# Side-chain changes in a nanobody against a thioredoxin-like fold protein

The starting design is a nanobody (VHH) that sits against a helix and neighbouring loops of its target, a thioredoxin-like fold domain-containing protein. All structures and effects on binding described here are computed, reflecting a structure prediction model's assessment of the interface rather than any measurement.

Target sequence: MNIKVLGGGCKSCEALLASAKEAVAKKGIDAEIEYITDMEKIMGFGVMSMPALLIDGKVVSAGKVLKAKDVEKLL

Starting nanobody: QLQLVESGGGLVQAGGSMRLSCAASRNISGDLVGWHRQAPGKQRELVAKIRGGRTSSADSVKGRFTISRDNTKNTVYLQMNSLKVEDTAVYYCAALSDYNFQFYWGQGTQVTVSS

Structure prediction before any mutation:
Amino acid sequence: MNIKVLGGGCKSCEALLASAKEAVAKKGIDAEIEYITDMEKIMGFGVMSMPALLIDGKVVSAGKVLKAKDVEKLL
Amino acid sequence: QLQLVESGGGLVQAGGSMRLSCAASRNISGDLVGWHRQAPGKQRELVAKIRGGRTSSADSVKGRFTISRDNTKNTVYLQMNSLKVEDTAVYYCAALSDYNFQFYWGQGTQVTVSS
Repeated sequence: MNIKVLGGGCKSCEALLASAKEAVAKKGIDAEIEYITDMEKIMGFGVMSMPALLIDGKVVSAGKVLKAKDVEKLL
Repeated sequence: QLQLVESGGGLVQAGGSMRLSCAASRNISGDLVGWHRQAPGKQRELVAKIRGGRTSSADSVKGRFTISRDNTKNTVYLQMNSLKVEDTAVYYCAALSDYNFQFYWGQGTQVTVSS
């Protein structure tokens, strides 16, 4: 499972990354988590807003800072 | 905080040319700005982007579409040449803000290429 967190290093973006890490650990899933901060790479994903969460290439959340329990529901 | 308004779309014959404009409500010279398009039944795709003096375009439009910017008018352009029916889509301007790292989108302009 591949998880991407798109963000610019802001507090909200870091919070989403932490939530994703916590959710993966709690579910016991073997997942690779990437934190993507390169603006040009992010532009290519075409998300509606930031921060964004992608699971296996699919945008599952944008413009929200999900809590770990909310990320768990998407796994 | 940032508003983008696209204009210049419409109906054009295949082989023709058209220039789209993306007018910004503030200076965007530091932002990464891109043109995306979405054809019916397809996913939105990035076709060109500009940041500073550096530009790039997608392989599907390479050599035909050119992105440029006029900083005195806070406007980004997409010059589309040698248009094909396959270029028919709604074209969206997007900016990724340099200072707050947020995406901003325009509402889109329709481009229709007839054979």

Numbering runs sequentially along each chain and follows no antibody scheme. Residues belong to the nanobody unless assigned to the target.

The target helix presents Met39, Ile42 and Met43, a nonpolar patch covered by the nanobody's Leu32 in CDR1, Leu96, Phe101 and Phe103 in CDR3, and His36 and Leu46 in the framework. From CDR2, Lys49 and Arg54 form salt bridges with target Glu40. Along the adjoining loop, Gln102 and Trp105 hydrogen-bond to the backbone of target Met50 and Val47, respectively.

## 1. Leu96 to Phe

Changing Leu96 to Phe is predicted to be tolerated, without benefit. Leucine lies against target Met39 and Ile42, whereas the ring meets target Met39 and Met50. With nearby contacts also shifting, this looks like an even exchange of nonpolar packing. The starting design remains the current lead.

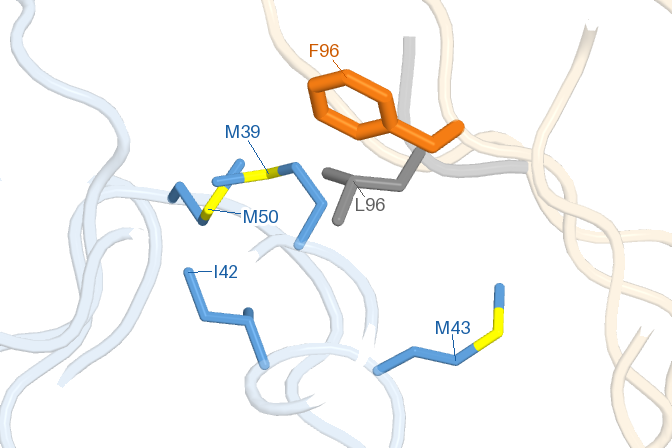
Leu96 to Phe, with the old side chain in gray, the new one in orange, and target Met39, Ile42, Met43 and Met50 in blue. Dashes in these pictures mark polar contacts in a single prediction; some don't hold up in repeat predictions, and the text doesn't count them.

## 2. Ser29 to Ala and Ser57 to Asp

Together, Ser29 to Ala in CDR1 and Ser57 to Asp in CDR2 leave predicted binding about the same. Neither position has a lasting contact with the target before or after, which probably explains the indifference. Neither change is kept.

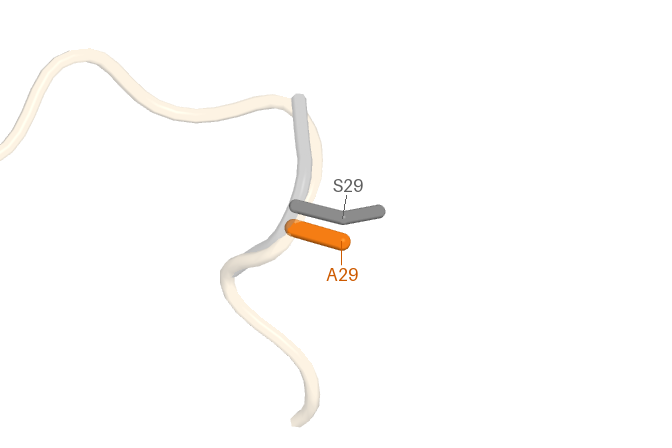
Ser29 to Ala, with no target residue near enough to be drawn.

## 3. Leu32 to Val and Asp98 to Lys

The mutant combining Leu32 to Val with Asp98 to Lys is more likely to bind, by the model, and becomes the current lead. The smaller valine still touches target Met39, Glu40 and Met43. In CDR3, lysine rests against target Met39, which aspartate only grazed. Its long aliphatic stem may suit methionine better than a carboxylate does, although neither change can be credited alone. The gain comes despite Lys49 losing its salt bridge and His36 releasing target Met43.

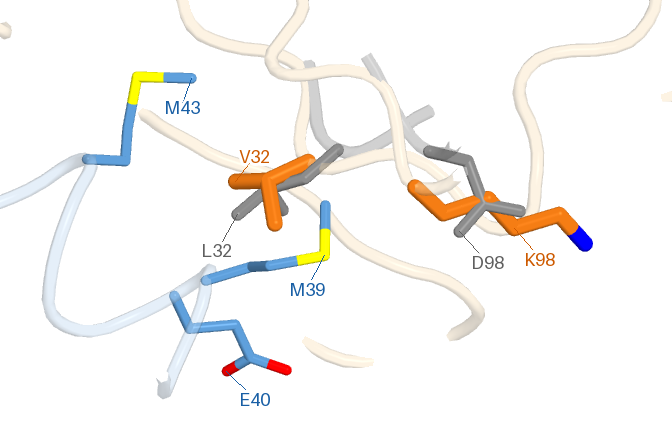
Leu32 to Val and Asp98 to Lys beside target Met39, Glu40 and Met43.

## 4. Arg54 to Asn and Leu96 to Tyr

Pairing Arg54 to Asn with Leu96 to Tyr is predicted to be severely damaging, and the pair is dropped. In the current lead, Arg54 forms a salt bridge with target Glu40, and Leu96 covers target Met39 and Ile42. The model cannot place the mutant reliably, so the missing charge and a hydroxyl in a nonpolar site are only possible causes.

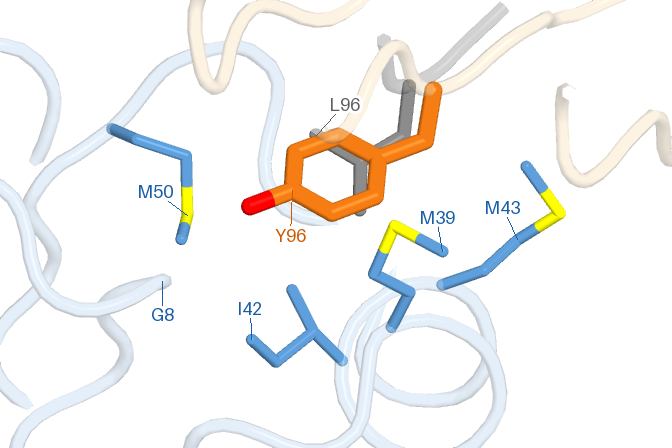
Leu96 to Tyr with target Gly8, Met39, Ile42, Met43 and Met50.

## 5. Arg51 to Tyr

Replacing Arg51 with Tyr makes little difference to predicted binding, so the current lead stands. Both side chains lean on target Glu40 from CDR2. Arginine makes no salt bridge here, which may be why its charge is dispensable.

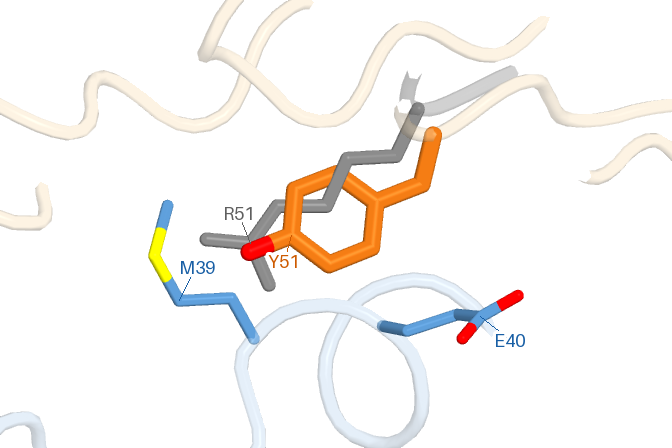
Arg51 to Tyr next to target Met39 and Glu40.

## 6. Lys49 to Trp and Arg51 to His

With Lys49 to Trp and Arg51 to His, predicted binding is stronger, and both changes are carried forward. Lysine touched target Met43 and hydrogen-bonded to the backbone of target Glu40; tryptophan gives up that bond and lies against both residues. Histidine keeps arginine's contact with target Glu40 and adds a hydrogen bond. A broad ring beside a compact polar partner plausibly suits this partly charged, partly nonpolar helix face, but their contributions are not separated.

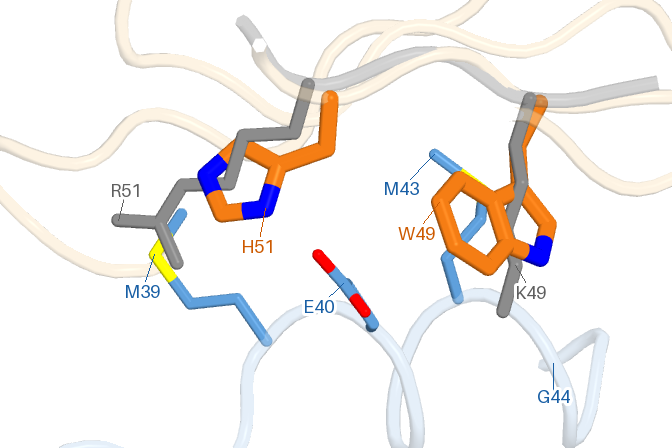
Lys49 to Trp and Arg51 to His with target Met39, Glu40, Met43 and Gly44.

## 7. Phe103 to Tyr

The Phe103 to Tyr mutant is less likely to bind, by the model, and is set aside. Phenylalanine sits between helix and loop, touching target Ile42, Met43 and Val47 through Met50. Tyrosine retains these contacts except that with target Ile42, suggesting that its hydroxyl fits poorly in this largely nonpolar site.

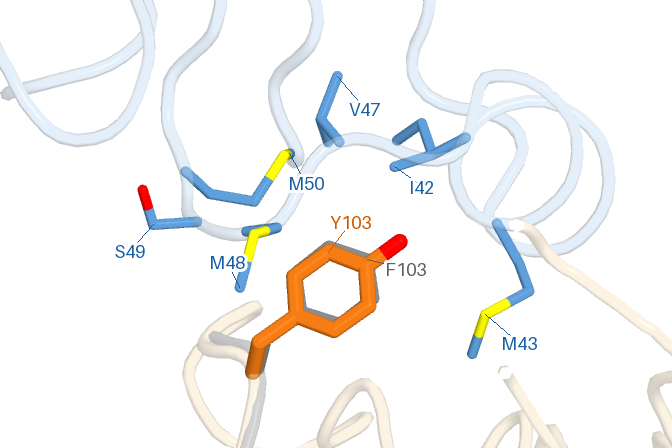
Phe103 to Tyr among target Ile42, Met43 and Val47 through Met50.

## 8. Lys98 to Met

Lys98 to Met is predicted to be neutral and is not adopted. Methionine only brushes target Met39, where lysine made fuller contact, and Phe103 loses target Met48 and Ser49. A hydrogen bond gained between Gln102 and the backbone of target Met50 may offset these losses.

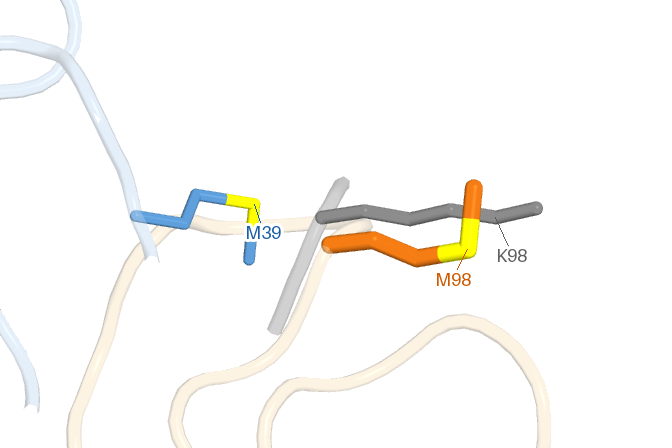
Lys98 to Met beside target Met39.

## 9. Phe103 to Met

Changing Phe103 to Met makes predicted binding much stronger, and this mutant becomes the current lead. Whereas the ring spanned helix and loop, methionine contacts only target Met43. Leu46 loses that residue, but His36 regains its packing and backbone hydrogen bond there and also reaches target Gly46. A slimmer, flexible nonpolar side chain may let the framework settle against the end of the helix.

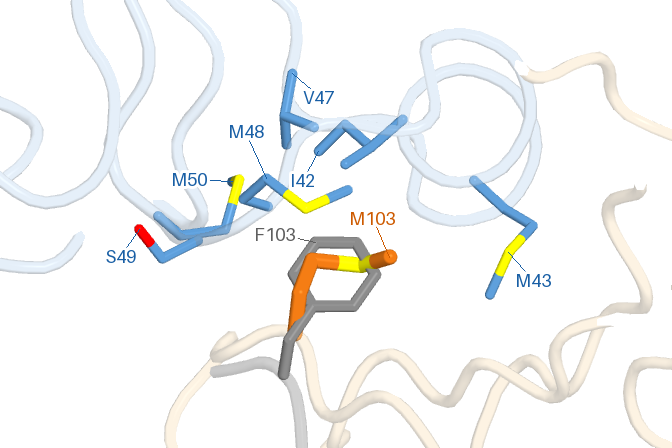
Phe103 to Met among target Ile42, Met43 and Val47 through Met50.

## 10. Leu96 to Trp

Leu96 to Trp leaves the nanobody far less likely to bind, by the model, so leucine stays. Tryptophan keeps target Met39 and Ile42 and adds target Met50. However, Phe101 loses target Met39, while Gln102 loses both target Ser49 and its bond to the target Met50 backbone. Since phenylalanine was tolerated in the starting design, the larger indole may exceed the available room and displace its CDR3 neighbours.

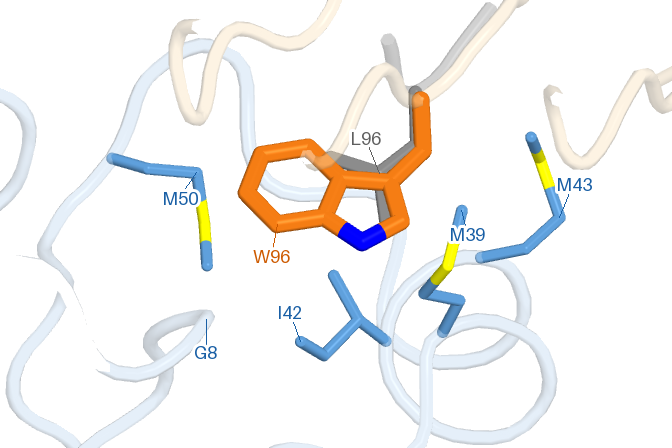
Leu96 to Trp with target Gly8, Met39, Ile42, Met43 and Met50.

## 11. Val32 to Thr and Gln102 to Met

Predicted binding is much weaker with Val32 to Thr and Gln102 to Met, and neither is retained. Threonine brings a hydroxyl next to target Met39 and Met43 and loses target Glu40. Methionine cannot reproduce glutamine's side-chain hydrogen bonding and scarcely reaches target Met50. His36 also disengages from the target. Either change could be responsible, as each alters the polarity of a contacting position.

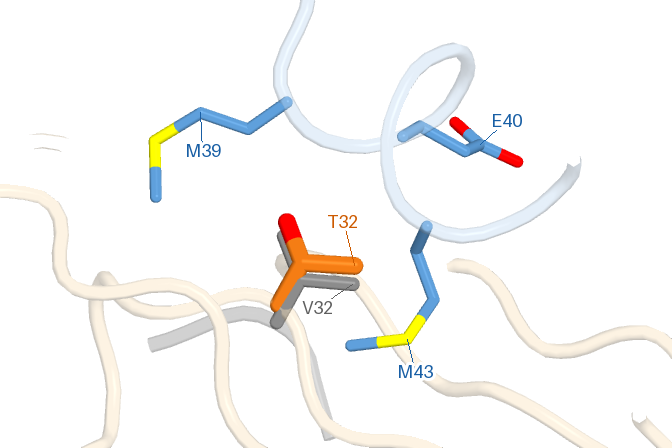
Val32 to Thr facing target Met39, Glu40 and Met43.

## 12. Phe101 to Gly

Phe101 to Gly is predicted to be tolerated, leaving the current lead in place. The ring's contacts with target Gly8 and Met39 disappear, and glycine merely skims target Met50. That packing apparently contributes little, or added loop flexibility compensates for its loss.

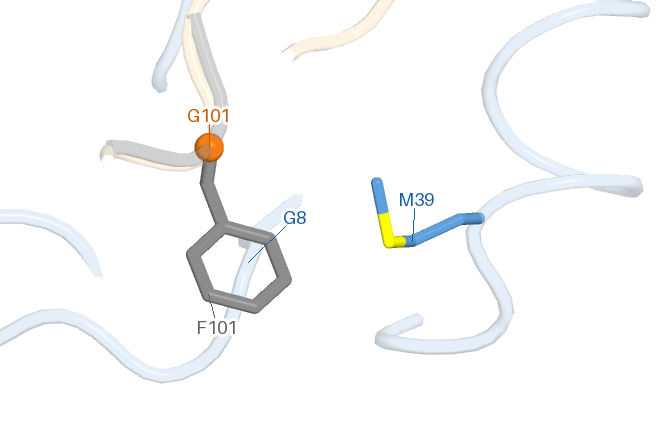
Phe101 to Gly near target Gly8 and Met39.

## 13. Gly34 to Asp and Arg54 to Tyr

The combination of Gly34 to Asp and Arg54 to Tyr is predicted to be highly damaging and is discarded. No dependable binding arrangement emerges, so any explanation rests on the current lead. Gly34 in CDR1 lies just within reach of target Met43, where aspartate would add bulk and charge, while tyrosine cannot maintain the salt bridge to target Glu40.

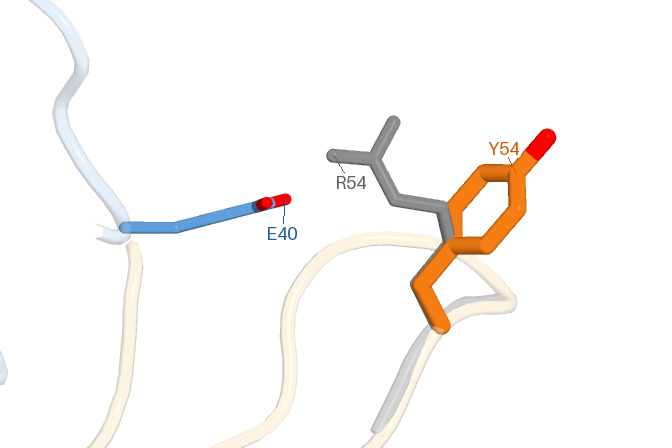
Arg54 to Tyr near target Glu40, with the mutant overlaid on the earlier design's pose.

## 14. Val32 to Leu and His51 to Arg

Reverting Val32 to Leu and His51 to Arg gives weaker predicted binding, so valine and histidine remain. Leucine touches the same target residues as valine. Arginine replaces histidine's hydrogen bond to target Glu40 with a salt bridge and reaches target Met39, but Trp49 loses target Met43. The longer side chains may disturb the fit enough to outweigh the new charge pair.

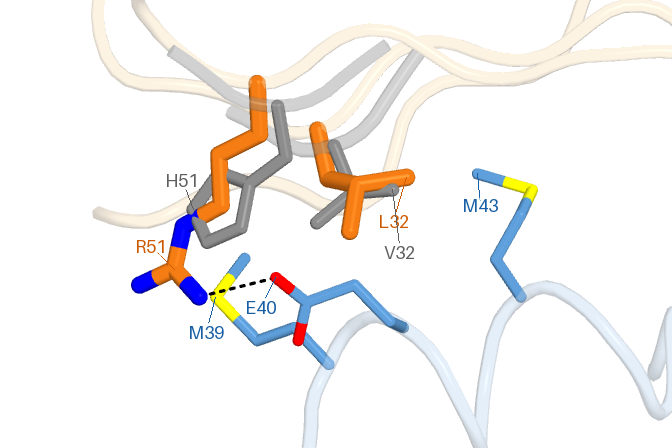
Val32 to Leu and His51 to Arg beside target Met39, Glu40 and Met43.

## 15. His51 to Arg and Met103 to Arg

A mutant carrying His51 to Arg and Met103 to Arg is much less likely to bind, by the model, and is not kept. Arg51 forms a salt bridge with target Glu40, and Arg103 hydrogen-bonds to the backbone of target Ile42, Met43, Phe45 and Val47. Meanwhile, His36, Ala94 and Gln102 lose packing against the target. Burying a charge where methionine sat may cost more than the new bonds repay, though that change is not tested alone.

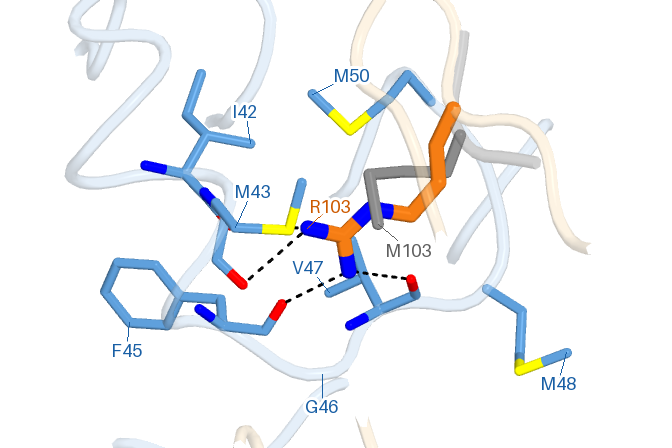
Met103 to Arg with target Ile42, Met43, Phe45 through Met48, and Met50.

## 16. Ser97 to Ile and Gln102 to Trp

Ser97 to Ile together with Gln102 to Trp makes predicted binding far weaker, and the current lead is unchanged. Position 97 stays in marginal contact with target Met39. Tryptophan finds no stable contact, whereas glutamine touched target Ser49 and bonded to the target Met50 backbone. Losing this attachment is a plausible cause, although isoleucine could also distort CDR3.

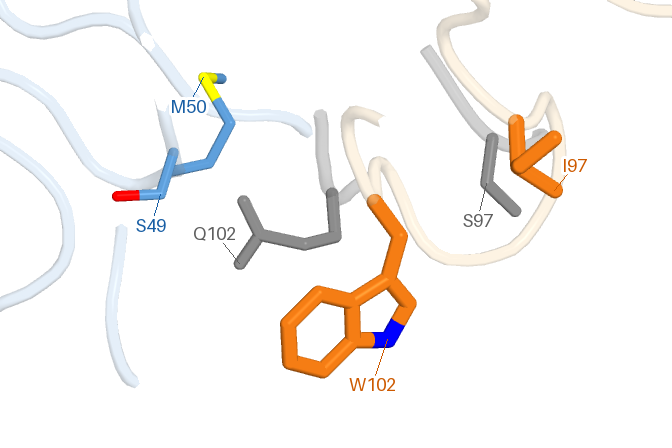
Gln102 to Trp and Ser97 to Ile with target Ser49 and Met50.

## 17. Ser97 to Tyr

On its own, Ser97 to Tyr is predicted to be damaging, and serine is retained. Serine hardly reaches target Met39, and tyrosine has no persistent partner on the target. The contacts do not explain this result.

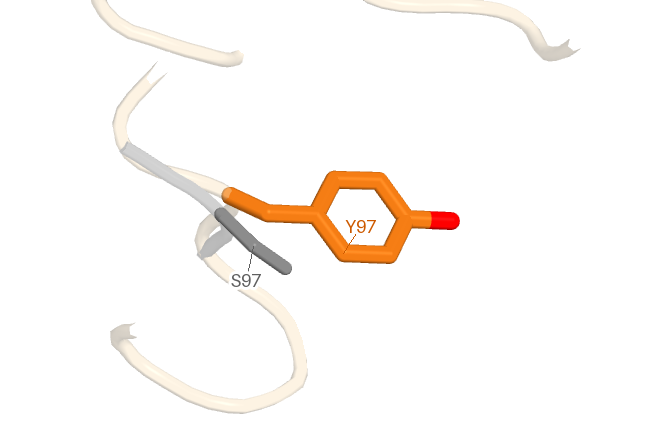
Ser97 to Tyr, with no target residue close enough to show.

## 18. Ser97 to Met and Lys98 to Gln

Predicted binding is essentially unchanged by Ser97 to Met with Lys98 to Gln, and neither is adopted. Position 97 remains peripheral, while glutamine rests on target Met39, which lysine only grazes in the current lead. Met103 gains target Val47 and Met48 as Trp49 loses target Met43, shifts that may cancel.

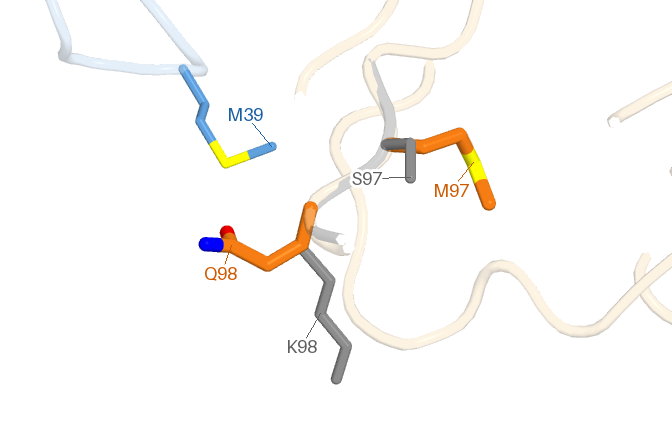
Lys98 to Gln and Ser97 to Met near target Met39.

## The best design and what the target favors

Mutant 9 ranks best overall, with much stronger predicted binding than the starting design and a confidently modelled interface. It carries Leu32 to Val, Lys49 to Trp, Arg51 to His, Asp98 to Lys and Phe103 to Met.

Its sequence: QLQLVESGGGLVQAGGSMRLSCAASRNISGDVVGWHRQAPGKQRELVAWIHGGRTSSADSVKGRFTISRDNTKNTVYLQMNSLKVEDTAVYYCAALSKYNFQMYWGQGTQVTVSS

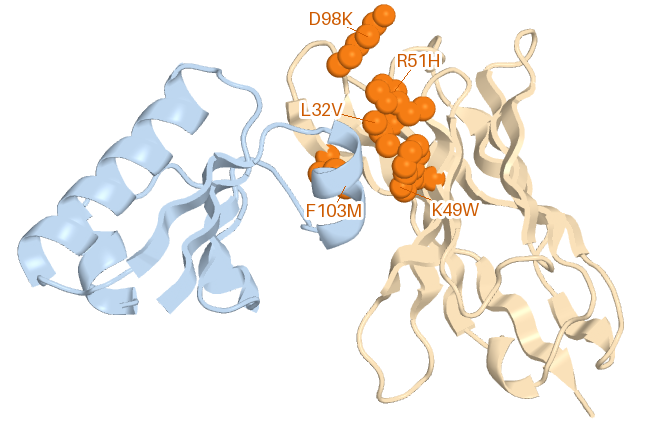
The whole final complex, with the target pale blue, the nanobody pale orange and side chains that differ from the start as orange spheres.

The predictions favor moderately sized nonpolar side chains over target Met39, Ile42 and Met43, supplied by the nanobody's Val32, Leu96 and Met103. Of the retained changes, only Met103 has its benefit shown in isolation. Around target Glu40, they favor packing from Trp49, a hydrogen bond from His51 and a salt bridge from Arg54. They also favor hydrogen bonds to the target backbone from His36 and Gln102, alongside those of Trp105, which is never varied. Every mutant lacking Arg54 or Gln102 fares much worse, although each carries a second change.

The predictions argue against tryptophan at 96, tyrosine at 97 or 103 and, less certainly, charge at 34 or 103, while positions 29, 57, 98 and 101 accept some substitution. Extra contacts are no guarantee of improvement: this target appears to prefer side chains that cover its methionine-rich surface while leaving their neighbours' packing and hydrogen bonds intact.